# A nanobody against the helical face of a YdhG-like protein

The surface covered by this nanobody belonged to a YdhG-like domain-containing protein from Actinomycetes. It was mostly helical, bordered by loops, and mixed small hydrophobic residues with charged ones.

Target sequence: MEPSAEIDGLIARHPDWRGAALAEARRVILSVDDGIVEGWKYMGSPARDLDGPLIVGDIFKAKVKLGFQYGASLDDPEGIFNGEQRRLYELLEGDVVDEEALAGLVRAAIERNRNTKAESRTK

Starting nanobody: QVQLQESGGGLVQAGGSLRLSCAVSGISASKLYNYWYRQAPGKQRELVAIILTSDTPLYADSAKGRFTISRDNTKNTVYLQMDNLKPEDTAVYYCNAFIRKKQYWGQGTQVTVSS

Co-folded model of the target and the binder:
């Protein structure tokens, strides 16, 4: 099954705040660049890639996690990363997705991937 | 080509009801995730509700139990029924349609709830 269809199914199987959080985060992430490709990793985790890995997200009983694959190298000016691991954006029931902060981190992650790729290509 | 037009906003007393409509043109509403967002002055816009392509509704905590999202495919329109309205629901309400990396926004409809 296509990764995007697997993600559709995941969202639909959680008709509560977690599904809403995943669907909103998905909209924001994909809005940043038409080139972002969705994947399905670790037997059930939504993934997003552009010129390299961007995000792997997970759903749990009490939280939704968005893990930035190279988040330690990104600025997080809005402070949305989990303080324990500086690459996780965690959402709990009642949280509002910080659309501007999330989109900003996605743009930074894409720029990081593209800079690495562009440097390799100049040779 | 794809356009969204919200309607149904207005002034209502607290405890009242409104039904917002999002008329979709240029594509079948059945192929879209449709989101309702709202934005109050000085605040970041926030999610209210989503209807999936399966017609499964999802709600933000602020809307749960008071708002109902639905879709009428014969009219190509998504609805947000808002009951037991409160002054804190005062905002411009926006409809968003999402299909495969593309998004479309309506121009918004004002909802004002007086106490």
């Amino acid at each position: 099954m296509e990764p995007s269809a697997e993600i559709d199914g995941l969202i639909a199987r959680h008709p509560d705040w977690r599904g809403a959080a995943l669907a909103e985060a998905r909209r924001v992430i994909l809005s940043v660049d038409d080139g972002i490709v969705e994947g399905w990793k670790y037997m059930g985790s939504p993934a997003r890639d552009l010129d390299g890995p961007l995000i792997v997200g997970d759903i749990f009983k009490a939280k939704v996690k968005l893990g930035f694959q190279y988040g330690a190298s990104l600025d997080d000016p809005e402070g949305i990363f989990n303080g324990e691991q500086r690459r996780l954006y965690e959402l709990l029931e009642g949280d509002v997705v910080d659309e501007e902060a999330l989109a900003g981190l996605v743009r930074a992650a894409i720029e990081r991937n593209r800079n690495t790729k562009a440097e390799s290509r100049t040779k | 080509q794809v356009q969204l037009q919200e309607s149904g906003g207005g002034l209502v007393q607290a405890g009242g009801s409104l039904r917002l409509s999002c008329a979709v043109s240029g594509i079948s509403a059945s192929k879209l995730y449709n989101y309702w967002y709202r934005q109050a002055p000085g605040k970041q816009r926030e999610l209210v509700a989503i209807i999936l392509t399966s017609d499964t509704p999802l709600y933000a905590d602020s809307a749960k139990g008071r708002f109902t999202i639905s879709r009428d495919n014969t009219k190509n329109t998504v609805y947000l029924q808002m009951d037991n309205l409160k002054p804190e629901d005062t905002a411009v309400y926006y409809c968003n349609a999402f299909i495969r990396k593309k998004q479309y926004w309506g121009q918004g409809t004002q909802v004002t709830v007086s106490s």

All structures and binding outcomes were computed, with no measured affinity behind them. Residues are numbered sequentially along each chain, without an antibody numbering scheme. Every change was made in the binder, and each variant was compared with the incumbent, the best design up to that point.

## CDR2 and the patch around target Pro15

Consider Leu52Phe with Leu58Ile: predicted affinity fell far below that of the starting design. In CDR2, Leu52 had rested against target Ile11 and Ala12, and Leu58 against Pro15, Gly19 and Ala20. The variant could not be placed reliably. A larger ring or branching nearer the backbone may have spoiled the fit to this hydrophobic patch.

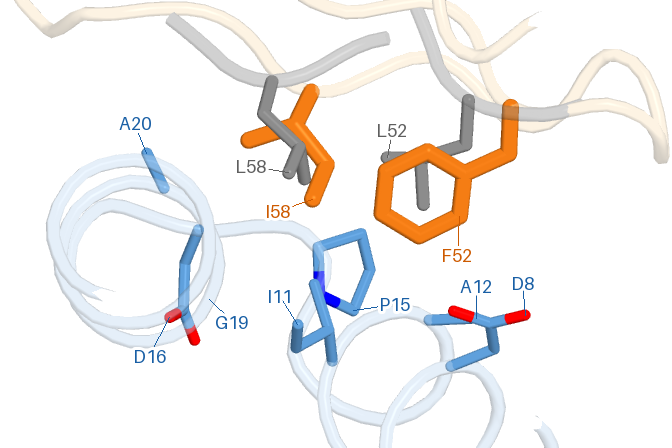
Leu52Phe and Leu58Ile near target Ile11, Ala12, Pro15 and Ala20, with old side chains gray, new ones orange and target residues blue. Only one of the repeated predictions is pictured each time, with dashes for its possible hydrogen bonds; the text counts only contacts that most of the models share.

With Lys31Thr in CDR1 and Pro57Leu in CDR2, the incumbent was outperformed in predicted binding, and both changes were carried forward. Neither position touched the target consistently, before or after. Elsewhere, binder Thr56 settled against Pro15 and Gln44 met Glu100, hydrogen bonding to its backbone, while Lys101 lost its packing against Asp34. Any benefit was probably indirect, perhaps through loop shape.

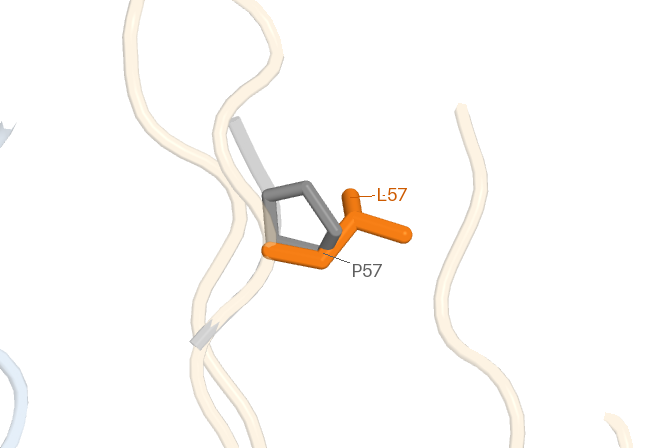
Pro57Leu, with no target residue near enough to be drawn.

Next to the new incumbent, the variant with Leu58Tyr and Gln103His was predicted to bind far worse. Leu58 had covered the Pro15 patch, and Gln103 in CDR3 had lain against target Arg27 and hydrogen bonded to it. No dependable pose emerged, so poor accommodation of either new ring remained only a possibility.

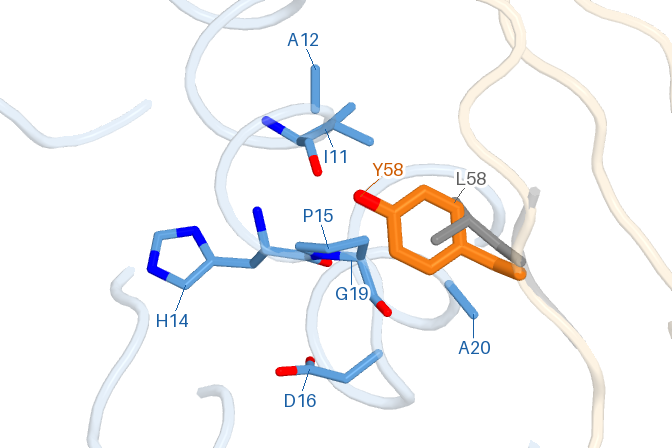
Leu58Tyr, laid onto the incumbent's pose, near target Pro15, Gly19 and Ala20.

## The rim and the central helix

Thr56Val with Lys101Leu greatly lowered predicted affinity. Val56 only grazed target Ala12 and Pro15, where threonine had rested against the proline. In CDR3, Leu101 lay against Leu30 and Glu38 but lacked the lysine's hydrogen bond to the Ile36 backbone. Binder Tyr33 gained packing with Asp8, while Tyr35 lost it with Ala23. Hydrophobic contact may have been a poor substitute for a polar group at this acidic rim.

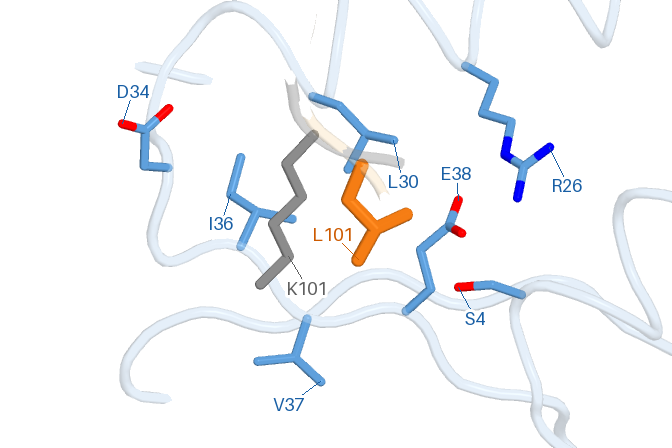
Lys101Leu near target Leu30, Asp34, Ile36 and Glu38.

Against Tyr33Glu with Leu58Glu, the incumbent remained much the better predicted binder. Tyr33 in CDR1 had hydrogen bonded to target Asp8 and Arg26, while Leu58 had covered nonpolar surface. The variant's position was uncertain, but a carboxylate would plausibly be costly to bury against Pro15 and Ala20.

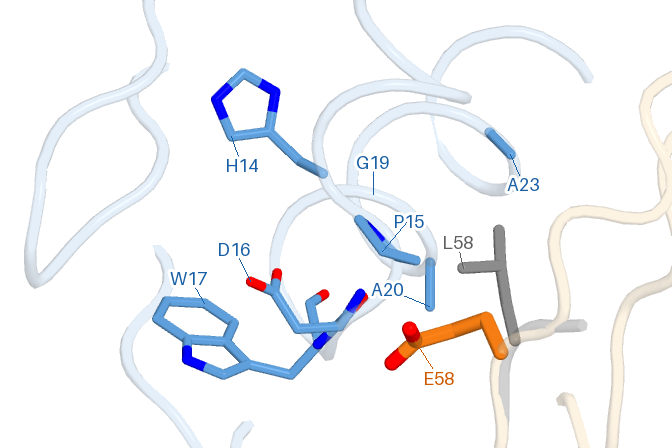
Leu58Glu, superimposed on the incumbent's pose, near target Pro15, Asp16 and Ala20.

The variant combining Asn96Arg and Arg100Glu was also expected to bind far worse, and it lacked a convincing pose. The original CDR3 residues had only brushed the target, Asn96 at Arg27 and Arg100 at Leu30. An arginine at 96 could have crowded or repelled Arg27, although the accompanying charge reversal might equally have been responsible.

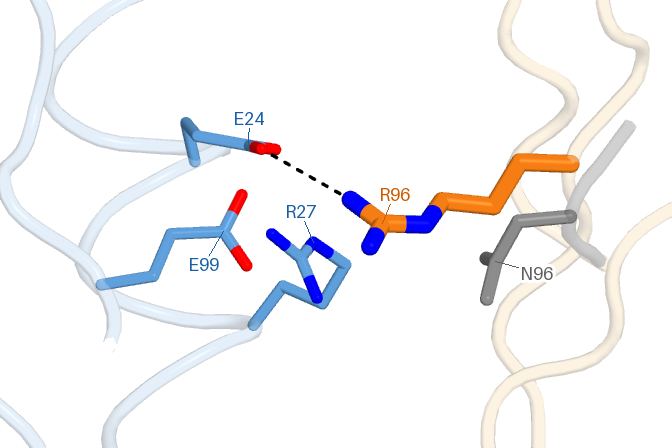
Asn96Arg near target Glu24, Arg27 and Glu99.

Consider next Ile50Trp with Tyr59Val, which sharply reduced computed affinity. In the incumbent's CDR2, Ile50 had lightly touched target Ala20 and Ala23, and Tyr59 had skimmed Ala20. No reliable complex was obtained. Light contact need not have meant enough room for a tryptophan, and removing the tyrosine may also have disturbed the binder itself.

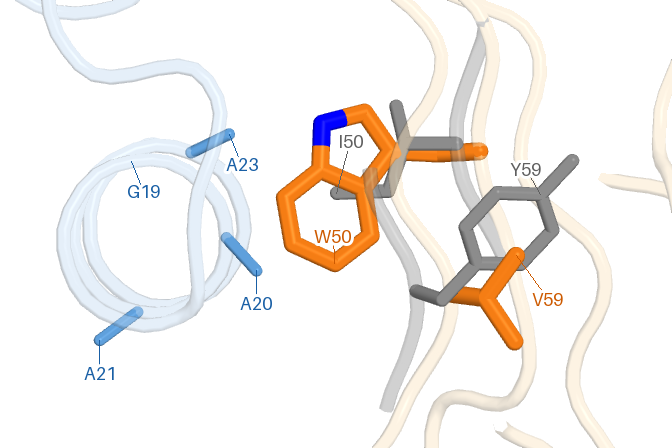
Ile50Trp and Tyr59Val, laid onto the incumbent's pose, near target Ala20 and Ala23.

Tyr35Arg with Tyr59Trp left the incumbent far ahead in predicted binding. Tyr35 in CDR1 had lain against target Ala23 and Arg27, hydrogen bonding to the Ala23 backbone, whereas Tyr59 had been peripheral. The variant found no trustworthy placement. Arginine at 35 would have exchanged a flat ring for a positive charge beside Arg27, a plausible source of the loss.

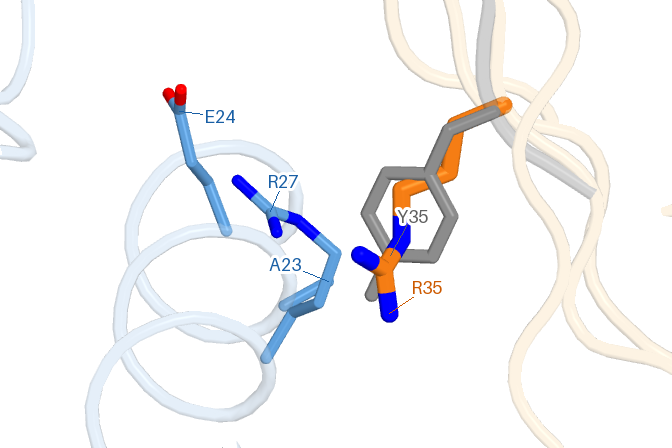
Tyr35Arg, superimposed on the incumbent's pose, near target Ala23, Glu24 and Arg27.

Beside the incumbent, the variant with Tyr33Phe and Tyr35Asn was predicted to bind much more weakly, with its pose unresolved. Phenylalanine lacked the hydroxyl that had reached target Asp8 and Arg26, and asparagine lacked the ring that had covered Ala23 and Arg27. Either loss could have contributed.

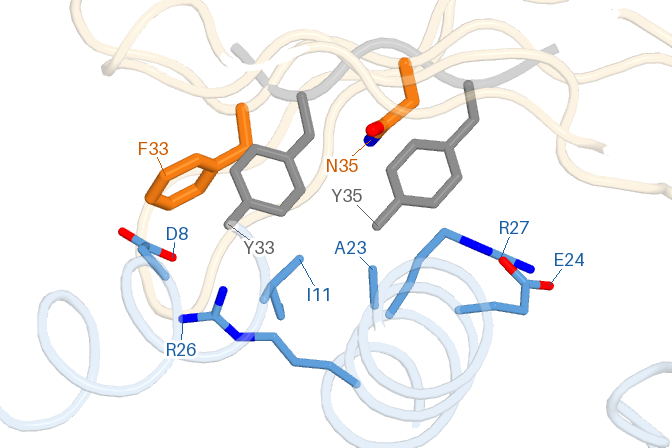
Tyr33Phe and Tyr35Asn near target Asp8, Ala23, Arg26 and Arg27.

## The CDR2 leucines and the base of CDR3

Leu52Phe with Asn96Asp lowered predicted affinity by a wide margin. Leu52 had fitted against target Ile11 and Ala12, and Asn96 had just reached Arg27. Aspartate might have complemented that arginine, yet no credible pose resulted. Both variants containing Phe52 had now fared badly, which suggested, without isolating it, that the ring was too bulky.

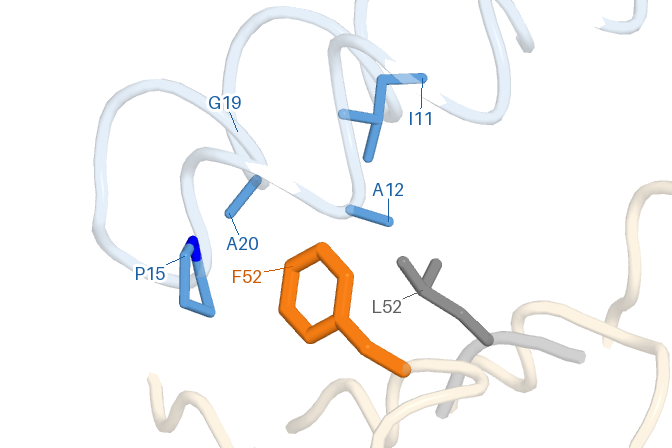
Leu52Phe near target Ile11, Ala12 and Pro15.

When Leu58Ser and Asn96Gln were introduced, the incumbent stayed far stronger in the prediction. The variant could not be positioned with confidence. Serine would have withdrawn most of the nonpolar surface covering target Pro15, Gly19 and Ala20, while glutamine lengthened a side chain already at the edge of Arg27.

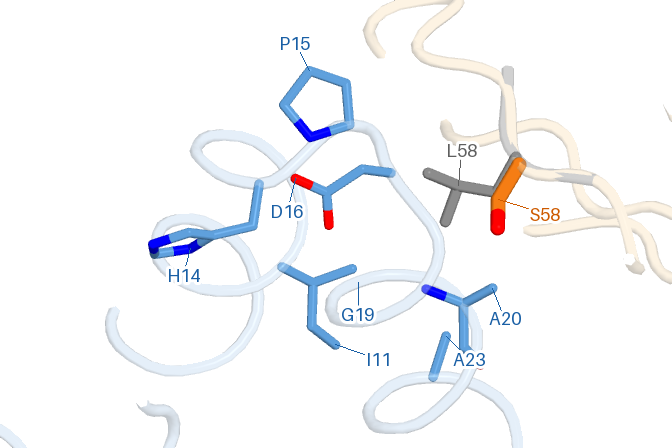
Leu58Ser, laid onto the incumbent's pose, near target Pro15, Gly19 and Ala20.

The variant with Leu58Ile and Asn96Leu likewise bound far worse in the model. Ile58 preserved the leucine's contacts with target Pro15, Gly19 and Ala20, and Leu96 still only brushed Arg27. The binder shifted, however: its Tyr35 lost both packing and hydrogen bonding with Ala23, and its Tyr37 lost packing with Arg27. Local contacts were thus kept, apparently at the expense of the fit along the central helix.

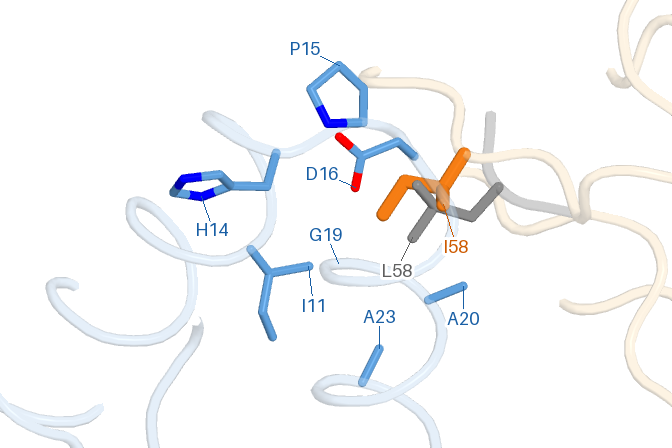
Leu58Ile near target Pro15, Gly19 and Ala20.

## CDR1 over target Ala23 and Arg27

Consider Tyr35Trp with Tyr59Asn: expected affinity dropped steeply, and no dependable pose was found. Tryptophan kept position 35 aromatic but may have been too large for the tyrosine's place against target Ala23 and Arg27. The loss of Tyr59, which had lightly met Ala20, could also have mattered.

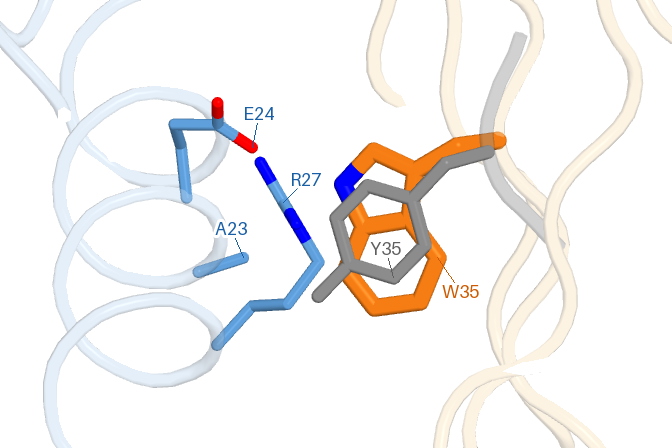
Tyr35Trp, superimposed on the incumbent's pose, near target Ala23, Glu24 and Arg27.

With Leu32Ala and Tyr35Phe, the incumbent was surpassed in predicted binding, and both changes were retained. Position 32 made no persistent target contact in either form. Phe35 kept the packing against Ala23 and Arg27 without the backbone hydrogen bond, suggesting that a six-membered ring mattered more than the hydroxyl. Binder Tyr33 gained contact with Ala23, and Lys101 with Leu30 and Asp34, while Gln44 lost its hold on Glu99 and Glu100. The credit could not be divided between the two changes.

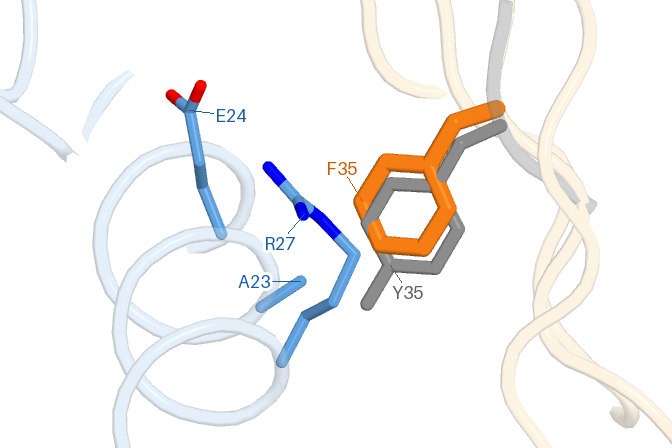
Tyr35Phe near target Ala23, Glu24 and Arg27.

Next to this incumbent, the variant with Tyr33Phe and Thr56Ile was predicted to bind worse. Phe33 lay against target Asp8 and Ile11 but gave up the hydrogen bonds to Asp8 and Arg26 and the contact with Ala23. Ile56 pressed more fully against Ala12 and Pro15 than threonine had. In CDR3, Lys101 lost its packing and Lys102 its salt bridge with Asp34. The added hydrophobic contact seemingly failed to offset these losses.

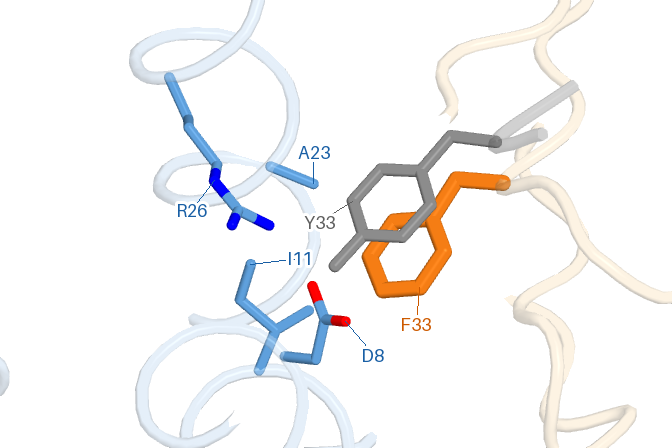
Tyr33Phe near target Asp8, Ile11, Ala23 and Arg26.

Tyr33Asp with Gln103Asn left predicted affinity about the same, and the incumbent was kept. Asp33 held none of the tyrosine's contacts steadily. Asn103 maintained the packing and hydrogen bond with target Arg27, and hydrogen bonded to Ser31, which glutamine had merely rested against. Binder Leu58 gained contact with Gly19, while Phe35 lost Ala23 and Leu52 lost Ile11 and Ala12. The contacts did not readily explain the tie, but Tyr33 was evidently dispensable in this combination.

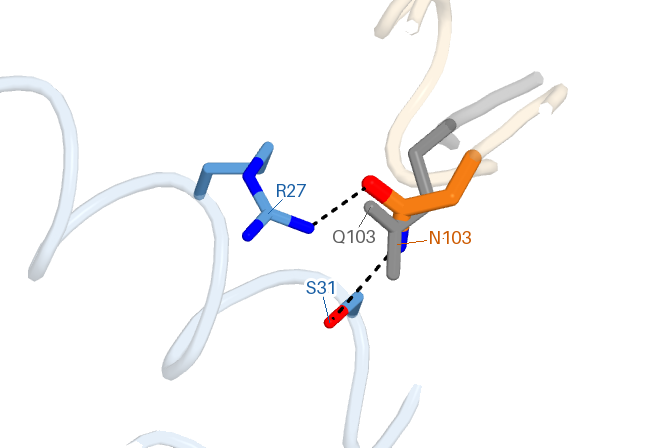
Gln103Asn near target Arg27 and Ser31.

## What the target asked of a binder

The best design carried Lys31Thr, Leu32Ala, Tyr35Phe and Pro57Leu. It had a confidently modelled interface and was predicted to bind far better than the starting nanobody.

Final nanobody: QVQLQESGGGLVQAGGSLRLSCAVSGISASTAYNFWYRQAPGKQRELVAIILTSDTLLYADSAKGRFTISRDNTKNTVYLQMDNLKPEDTAVYYCNAFIRKKQYWGQGTQVTVSS

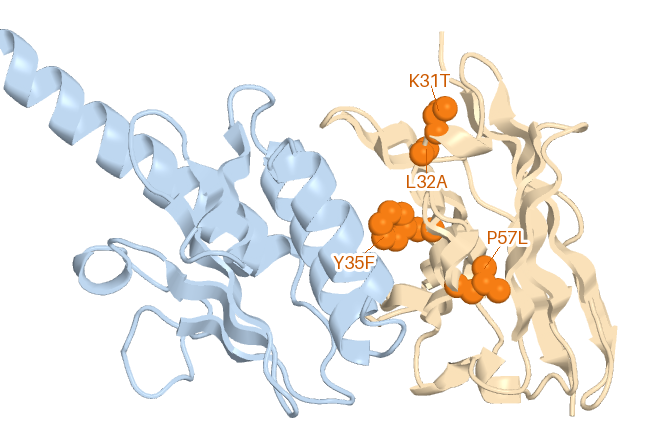
The final complex, with the target pale blue, the binder pale orange and the changed side chains as orange spheres.

Because changes came in pairs, preferences at single positions remained inferences. The predictions favored surrounding target Arg27 with the binder's aromatic Phe35, Tyr37, Phe98 and Trp105, together with an amide at 103. Tyr37 also hydrogen bonded to Glu24 and Arg27, although it was never varied. Over the patch from Ile11 to Ala20, they favored moderately sized aliphatic residues: Ile50, Leu52 and Leu58. At the edges, the preferred design used polar partners, with Tyr33 at Asp8 and Arg26, Lys101 at the Ile36 backbone, Lys102 at Asp34, Gln44 at Asp98 and Arg45 at Glu99.

The predictions argued against large rings at binder positions 50 and 52, against tryptophan, arginine or asparagine at 35, and against leucine at 101. Every variant that replaced Leu58, Tyr59 or Asn96 fared far worse, even though the last two scarcely met the target. What they favored was a phenylalanine-sized ring at 35 and an otherwise preserved contact surface, with adjustment confined to neighboring loop positions.